# A nanobody against 8-oxo-dGTP diphosphatase

The surface this nanobody covers on the 8-oxo-dGTP diphosphatase from Rhodobacterales is built mostly from loops, with a few strand residues among them. It offers exposed backbone, small hydrophobic patches and scattered charges. Every structure and effect described here comes from a computational prediction, and none has been measured at the bench.

Target sequence: MNKRSSQYACALIVRDNQVLLGRRAHFRAAYPNCWDFIGGKIETGESKEAALTRELAEEIAIVPTNPIYFEKIEDKHVCTDQPPVYHFYKVTEWQNGDPHINNHEHAHLAWFTLEQACDLSNLALPEYRNLLRSLLK

Starting nanobody: QWQLVESGGGLVQAGGSLRLSCTASGFTVSTRIMGWYRQTAGNEREWVAFITSDGFTNYADSVKGRFTISRDNAKNTVYLQMNSLKPEDTAVYYCATPQPGDIDKLSWGQGTPVTVSS

Backbone model:
């Protein structure tokens, strides 16, 4: 039996037809200095939604309400034989005010329209452009 | 199990060029994202460049236009071609790849020192 791929919970945070992205800090192991969605590893015994809530609180100091499962992406760019699996939740409502950097994992946060996000040369995965086209407009 | 061995470091004058090599054993470099990092004395390691399994490359702003990451799949080796070197590029250079099962953690080589004299 092959070892299981690592699993991640990630947030598609949407306001006013824009999505929130974070610029990964330069010391991060995967995709340093690239624009990516907020999220993190689902820990042993943790549900996807619990991981999402924990990661959003830790990284950008918000508490999501009613996140909706949106899509799954396997990242074969990182590893082709055991690609990590990213589980995306749409988040349009949250508590604790505007998102802001709450730890060292992201250097910047910014809101992007679809066109702005798709034009980023350092968007972490090319597949994210199709994901964004499904999410916005 | 997994081993990464860097080579090609040394002393070079500012404006010069150097090519670093990172040879992997225990896994195939073309199946994984591979990165170069560097560390100056007293500081944290900083990312320099990566190449994904499908060949997409990216670079830190401080090295864009001067450094090129590449690989030779037949030799299971990743390269860092460093041109227009500056004294600020003086560091120990490491190659690295995410560990199996946790892409937020890196497996590291032992490093190769580069000194750029003014």
């Amino acid at each position: 039996m092959n070892k299981r791929s690592s699993q991640y919970a990630c947030a598609l945070i949407v306001r006013d037809n824009q999505v929130l992205l974070g610029r990964r800090a330069h010391f991060r192991a995967a995709y340093p200095n690239c624009w990516d969605f907020i999220g993190g590893k689902i820990e042993t015994g943790e549900s996807k939604e619990a991981a999402l809530t924990r990661e959003l609180a830790e990284e950008i100091a918000i508490v999501p309400t009613n996140p909706i499962y949106f899509e799954k992406i396997e990242d074969k760019h990182v590893c082709t034989d055991q690609p990590p699996v990213y589980h995306f939740y749409k988040v349009t409502e949250w508590q604790n005010g505007d998102p802001h950097i709450n730890n060292h994992e992201h250097a910047h946060l910014a809101w992007f329209t679809l066109e702005q996000a798709c034009d980023l040369s350092n968007l972490a995965l090319p597949e994210y452009r199709n994901l964004l086209r499904s999410l916005l407009k | 199990q997994w081993q990464l061995v860097e080579s090609g470091g040394g002393l070079v004058q500012a404006g010069g060029s150097l090519r670093l090599s990172c040879t992997a054993s225990g896994f195939t470099v073309s199946t994984r994202i591979m990165g170069w990092y560097r560390q100056t004395a007293g500081n944290e390691r900083e990312w320099v460049a990566f190449i994904t399994s499908d060949g997409f490359t990216n670079y830190a702003d401080s090295v864009k236009g001067r450094f090129t990451i590449s690989r030779d799949n037949a030799k299971n080796t990743v390269y860092l071609q460093m041109n227009s070197l500056k004294p600020e590029d003086t560091a120990v250079y490491y190659c690295a790849t995410p560990q199996p099962g946790d892409i937020d953690k890196l497996s590291w080589g032992q490093g190769t020192p580069v000194t750029v004299s003014s």

Numbering runs sequentially along each chain and follows no antibody scheme. At the start, CDR1 and CDR2 lie along the target loop from Lys76 to Thr80. The binder's Tyr37, Trp47 and Phe50 cover the target stretch from Ala29 to Cys34, and CDR3 reaches target Tyr8, Lys41, Pro84 and Tyr86. Each mutant is made from and compared with the incumbent, the best design so far.

## CDR1 and CDR2 along the target's His77 loop

The first mutant changes isoleucine 33 to tyrosine in CDR1 and is expected to be a much stronger binder. The isoleucine rests against target Tyr31 and Val78 and makes a main-chain hydrogen bond with Val78. Tyrosine keeps all this, reaches target Ala30 and hydrogen-bonds to the Tyr31 backbone. A ring with a polar tip probably bridges these target loops better. Elsewhere, binder Thr31, Pro98 and Pro100 gain packing, while Asp104 loses its salt bridge to target Arg28. This mutant becomes the incumbent.

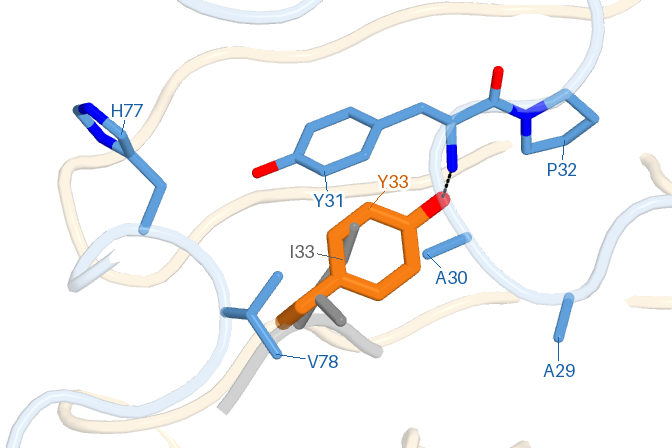
Isoleucine 33 to tyrosine, with the old side chain in gray, the new one in orange, and target residues including Ala30, Tyr31 and Val78 in blue. The close-ups each come from a single predicted structure, whose polar contacts are dashed; some don't hold up in repeat predictions, and the text doesn't count them.

Changing serine 53 to arginine in CDR2 ranks far lower. The serine hydroxyl hydrogen-bonds to the backbone of target Lys76 and His77. Arginine reaches target Thr80 but gives up the side-chain bond to His77, and binder Thr31 loses its own hold on Thr80. The long side chain seems to intrude on CDR1's footing, and serine stays.

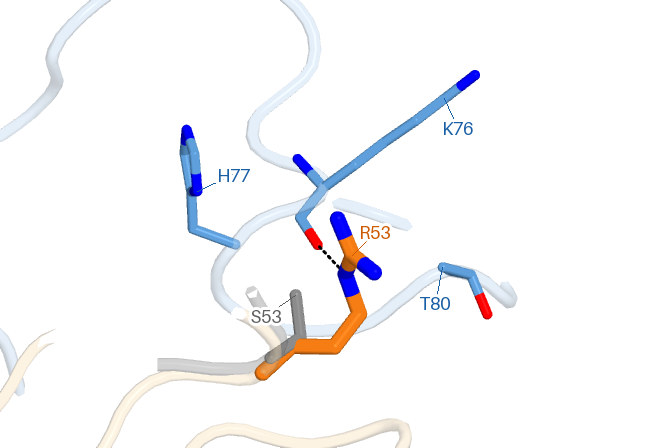
Serine 53 to arginine, beside target Lys76, His77 and Thr80.

## CDR3 at the target's Tyr8, and the CDR2 flank

In CDR3, isoleucine 103 to proline is strongly disfavored by the calculation. Isoleucine nestles among target Tyr8, Ala30, Val78, Pro84 and Tyr86, with its backbone hydrogen-bonded to Tyr8 and Ala30. Proline retains only the packing against Tyr8 and Pro84, presumably because its compact, rigid ring cannot span the patch.

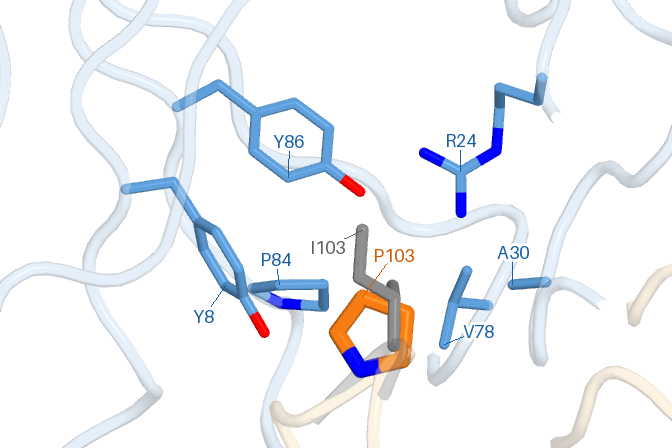
Isoleucine 103 to proline, among target Tyr8, Ala30, Val78, Pro84 and Tyr86.

The next mutant combines phenylalanine 50 to leucine, aspartate 54 to serine and isoleucine 103 to glutamine, and is predicted to impair binding severely. Where phenylalanine covers target Tyr31, Pro32 and Cys34, leucine finds no lasting partner. Ser54 keeps a hydrogen bond to target His77 but no longer lies against it. Gln103 gains a hydrogen bond to target Tyr86 while letting go of Ala30, Val78 and the backbone bond to Tyr8. Lost packing is a plausible common cause, but no single mutation can be blamed.

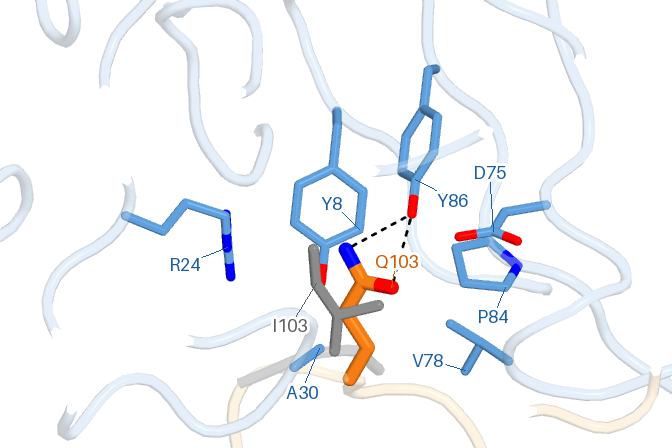
Isoleucine 103 to glutamine, with target Tyr8, Ala30, Pro84 and Tyr86.

Mutating phenylalanine 56 to arginine in CDR2 is predicted to improve binding. The phenylalanine only grazes target Ser121, whereas arginine hydrogen-bonds to the backbone of target Ala124 and leans on Pro126, in a helix. A long, flexible donor appears to turn a nearly idle position into an anchor. Arg56 joins Tyr33 in the incumbent.

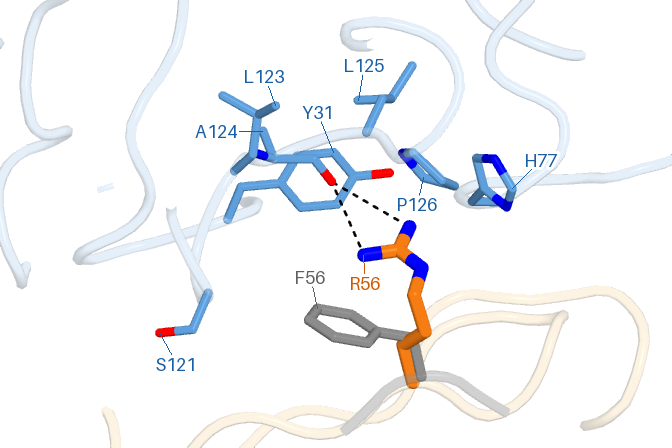
Phenylalanine 56 to arginine, near target Ser121, Ala124 and Pro126.

On this new background, isoleucine 103 to proline ranks lower. This time the proline makes a main-chain hydrogen bond with target Ala30, and binder Asp104 settles against target Tyr8. Still, position 103 loses its backbone bond to Tyr8 and its packing with Ala30, Val78 and Tyr86, which the gains apparently cannot repay.

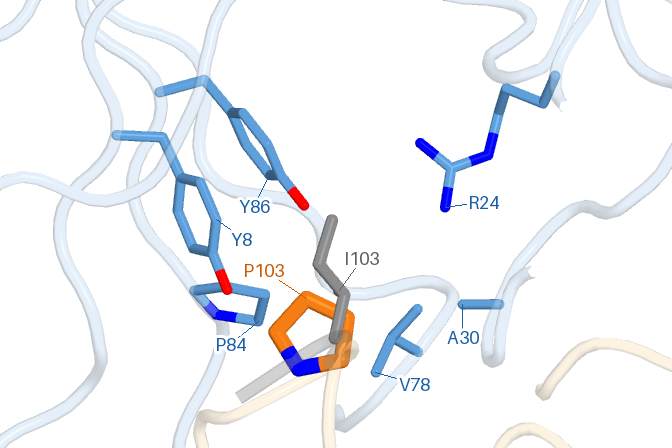
Isoleucine 103 to proline, with target Tyr8, Ala30, Val78, Pro84 and Tyr86.

Together, serine 53 to arginine, arginine 56 to tyrosine and asparagine 58 to valine are predicted to be very harmful. Val58 gains a hydrophobic contact with target Cys34, and Tyr56 trades target Ala124 and Pro126 for bonds to the backbone of Ser121 and Leu123. Position 53 loses its hydrogen bonding to target His77, and binder Thr31 again parts from target Thr80. That echo of the single mutant makes Arg53 a suspect, though the other mutations may contribute.

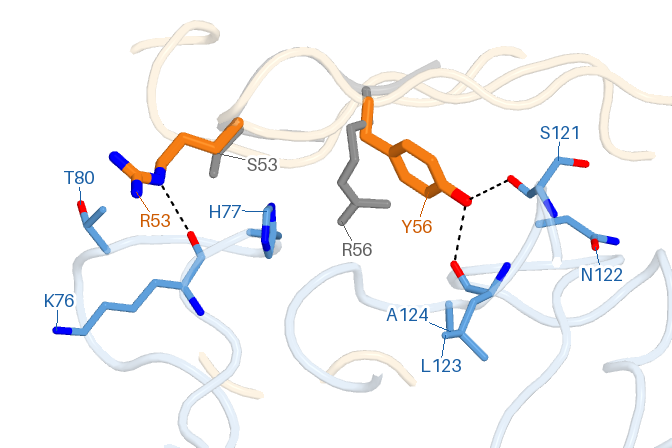
Arginine 56 to tyrosine and serine 53 to arginine, with target Lys76, His77, Thr80, Ser121 and Leu123.

## The target loop from Lys76 to Asp81

A mutant carrying threonine 31 to arginine, proline 98 to leucine and glutamine 99 to asparagine is favored by the calculation. Arg31 preserves the main-chain bond and packing with target Thr80 and adds a salt bridge to Asp81. Leu98 extends proline's contact with target Val78 to Ala29 and Ala30, although binder Ile103 no longer meets Val78. Asn99 merely brushes Val78, where glutamine had no consistent contact. The charge pair, the broader hydrophobic contact or both could explain the gain. All three mutations are carried forward.

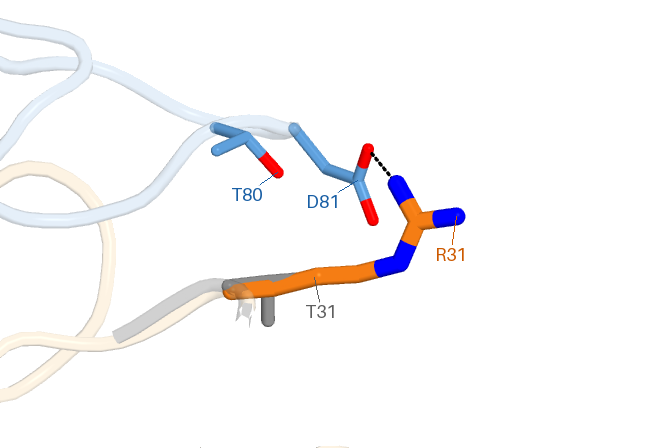
Threonine 31 to arginine, beside target Thr80 and Asp81.

With threonine 52 to glutamine, the nanobody is expected to be a much weaker binder. Threonine sits against target His77, while glutamine bonds to the backbone of target Ala124 instead. Binder Arg31 and Ser53 lose their main-chain pairing with target Thr80 and His77, and binder Tyr33 slips off Val78. Despite new CDR3 contacts, the longer side chain seems to loosen the grip along this whole loop.

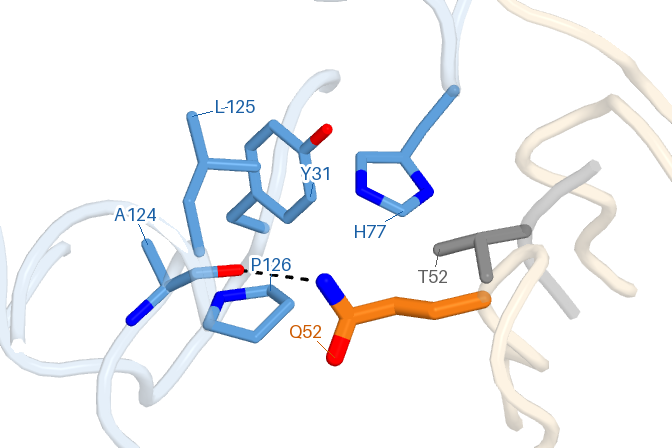
Threonine 52 to glutamine, with target Tyr31, His77 and Ala124.

Serine 53 to leucine ranks far below the incumbent. Leucine touches more of the loop, namely target His77, Val78 and Cys79, but has no hydroxyl to offer the Lys76 and His77 backbone. Binder Arg31 loses target Thr80, and Arg32 loses target Cys79. As with arginine, extra bulk here appears to buy its contacts at CDR1's expense.

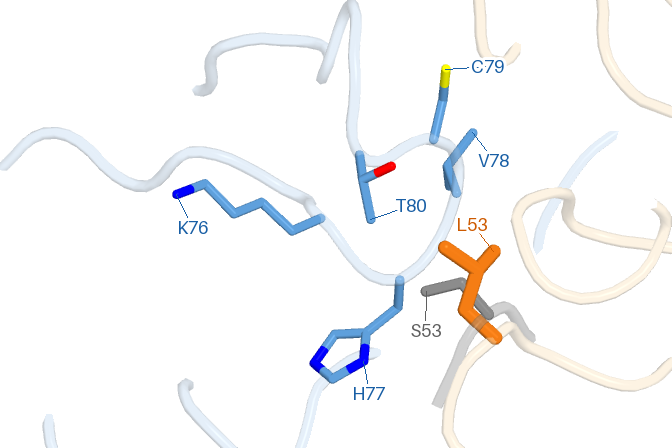
Serine 53 to leucine, along target Lys76 through Thr80.

## CDR3 and the edges of the site

The calculation disfavors leucine 106 to tryptophan. Either side chain rests on target Ala29, so the larger ring finds no new partner, and binder Asp102 loses its hydrogen bond to target Tyr8. A shift in CDR3 is possible, but the local contacts do not explain the result.

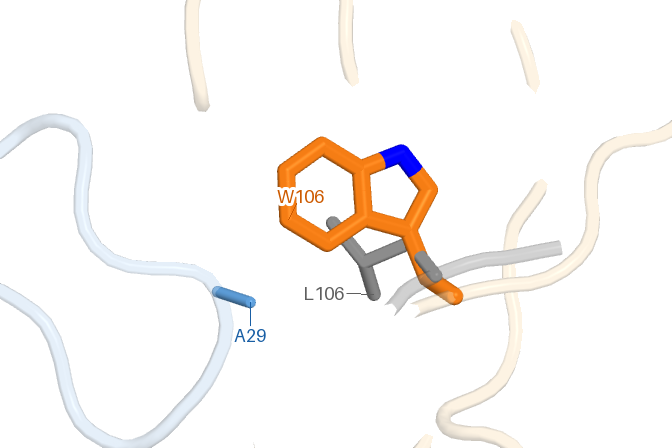
Leucine 106 to tryptophan, next to target Ala29.

Changing isoleucine 103 to tyrosine is predicted to impair binding. Tyrosine keeps target Pro84, picks up Val78 and bonds to the Gln82 backbone, but abandons Tyr8, Ala30 and Tyr86. Binder Pro100 and Gly101 also lose their hold on Gln82. Proline, glutamine and tyrosine all forfeit the Ala30 packing and the backbone bond to Tyr8, which suggests that isoleucine's shape helps seat the loop.

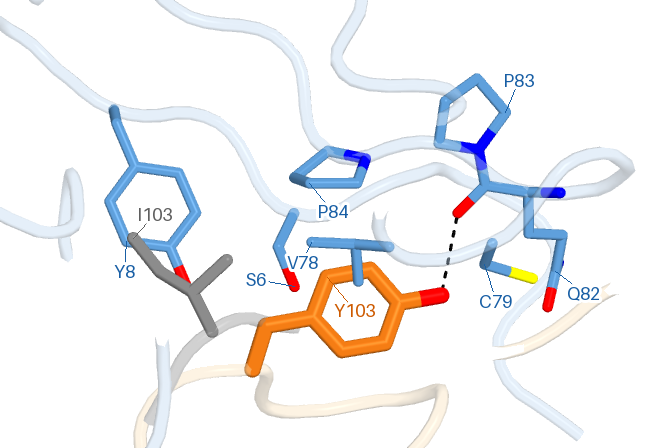
Isoleucine 103 to tyrosine, with target Tyr8, Val78, Gln82 and Pro84.

On its own, arginine 56 to tyrosine ranks lower. The tyrosine bonds to the backbone of target Leu123 in place of Ala124 and misses Pro126, while binder Ser53 loses its side-chain bond to the target His77 backbone. Neither aromatic residue tried here seems able to match arginine's fit.

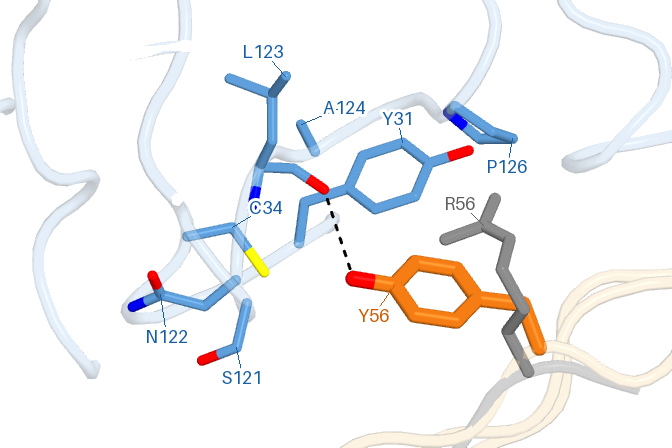
Arginine 56 to tyrosine, near target Leu123, Ala124 and Pro126.

Aspartate 104 to proline is predicted to do considerable harm. In the incumbent, the aspartate hydrogen-bonds to target Tyr8 and forms a salt bridge with Lys41. Proline's side chain can do neither and only skims Tyr8 and Ala29. Binder Gly101 also loses its bonds to target Ser6, so a constrained backbone may add to the cost of the missing charge.

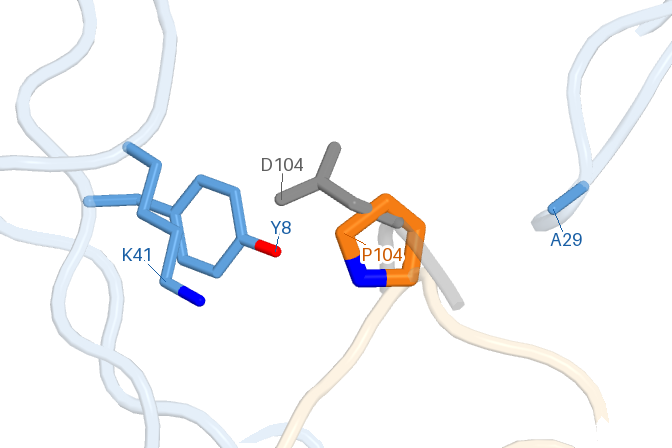
Aspartate 104 to proline, with target Tyr8, Ala29 and Lys41.

Combining arginine 31 to serine, proline 100 to histidine and leucine 106 to tryptophan gives what is expected to be a far weaker binder. Ser31 holds target Thr80 but lacks the salt bridge to Asp81. His100 makes only glancing contact with target Lys3 and Gln82, where proline lay against Gln82, and neighboring Gly101 loses its backbone bonds to target Ser6 and Gln82. Trp106 still meets only target Ala29. It is already disfavored alone, and the shares of the other two mutations cannot be separated.

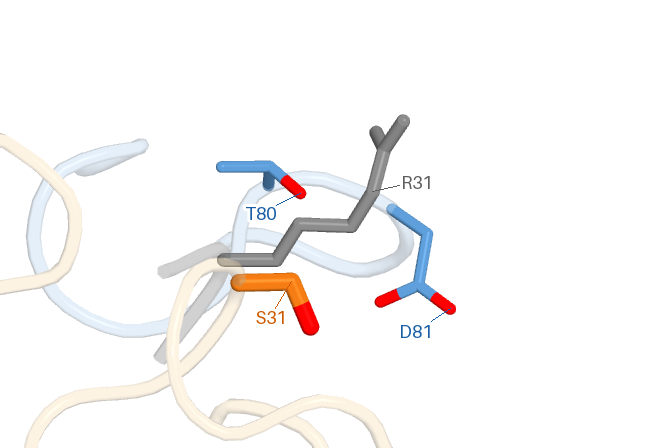
Arginine 31 to serine, beside target Thr80 and Asp81.

## The interface as a whole

The best design carries five mutations: threonine 31 to arginine, isoleucine 33 to tyrosine, phenylalanine 56 to arginine, proline 98 to leucine and glutamine 99 to asparagine. It ranks far above the starting nanobody, and its interface is predicted with confidence.

Final sequence: QWQLVESGGGLVQAGGSLRLSCTASGFTVSRRYMGWYRQTAGNEREWVAFITSDGRTNYADSVKGRFTISRDNAKNTVYLQMNSLKPEDTAVYYCATLNPGDIDKLSWGQGTPVTVSS

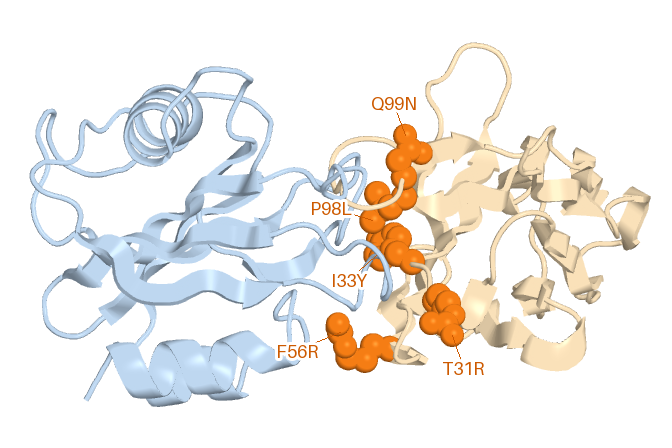
The final complex, with the target in pale blue, the binder in pale orange and the side chains that differ from the start as orange spheres.

The predictions favor a binder that hydrogen-bonds to the exposed backbone of the target's loops and fills the hydrophobic patches between them. That means tyrosine at 33 to link target Tyr31 and Val78, small hydroxyl-bearing residues at 52 and 53 beside target His77, and arginine at 56 to reach target Ala124 and Pro126. In CDR3, they favor isoleucine at 103 against target Tyr8, Ala30, Pro84 and Tyr86, and aspartate at 104 facing target Lys41. Binder Arg31, Phe50, Leu98 and Pro100 also look useful, although the evidence comes only from combined mutations.

The calculation argues against longer side chains at 52 and 53, aromatics at 56, proline at 103 or 104, and large rings at 103 or 106. On this target, a new contact is seldom predicted to pay if it costs the backbone hydrogen bonds that hold CDR1 and CDR3 in place.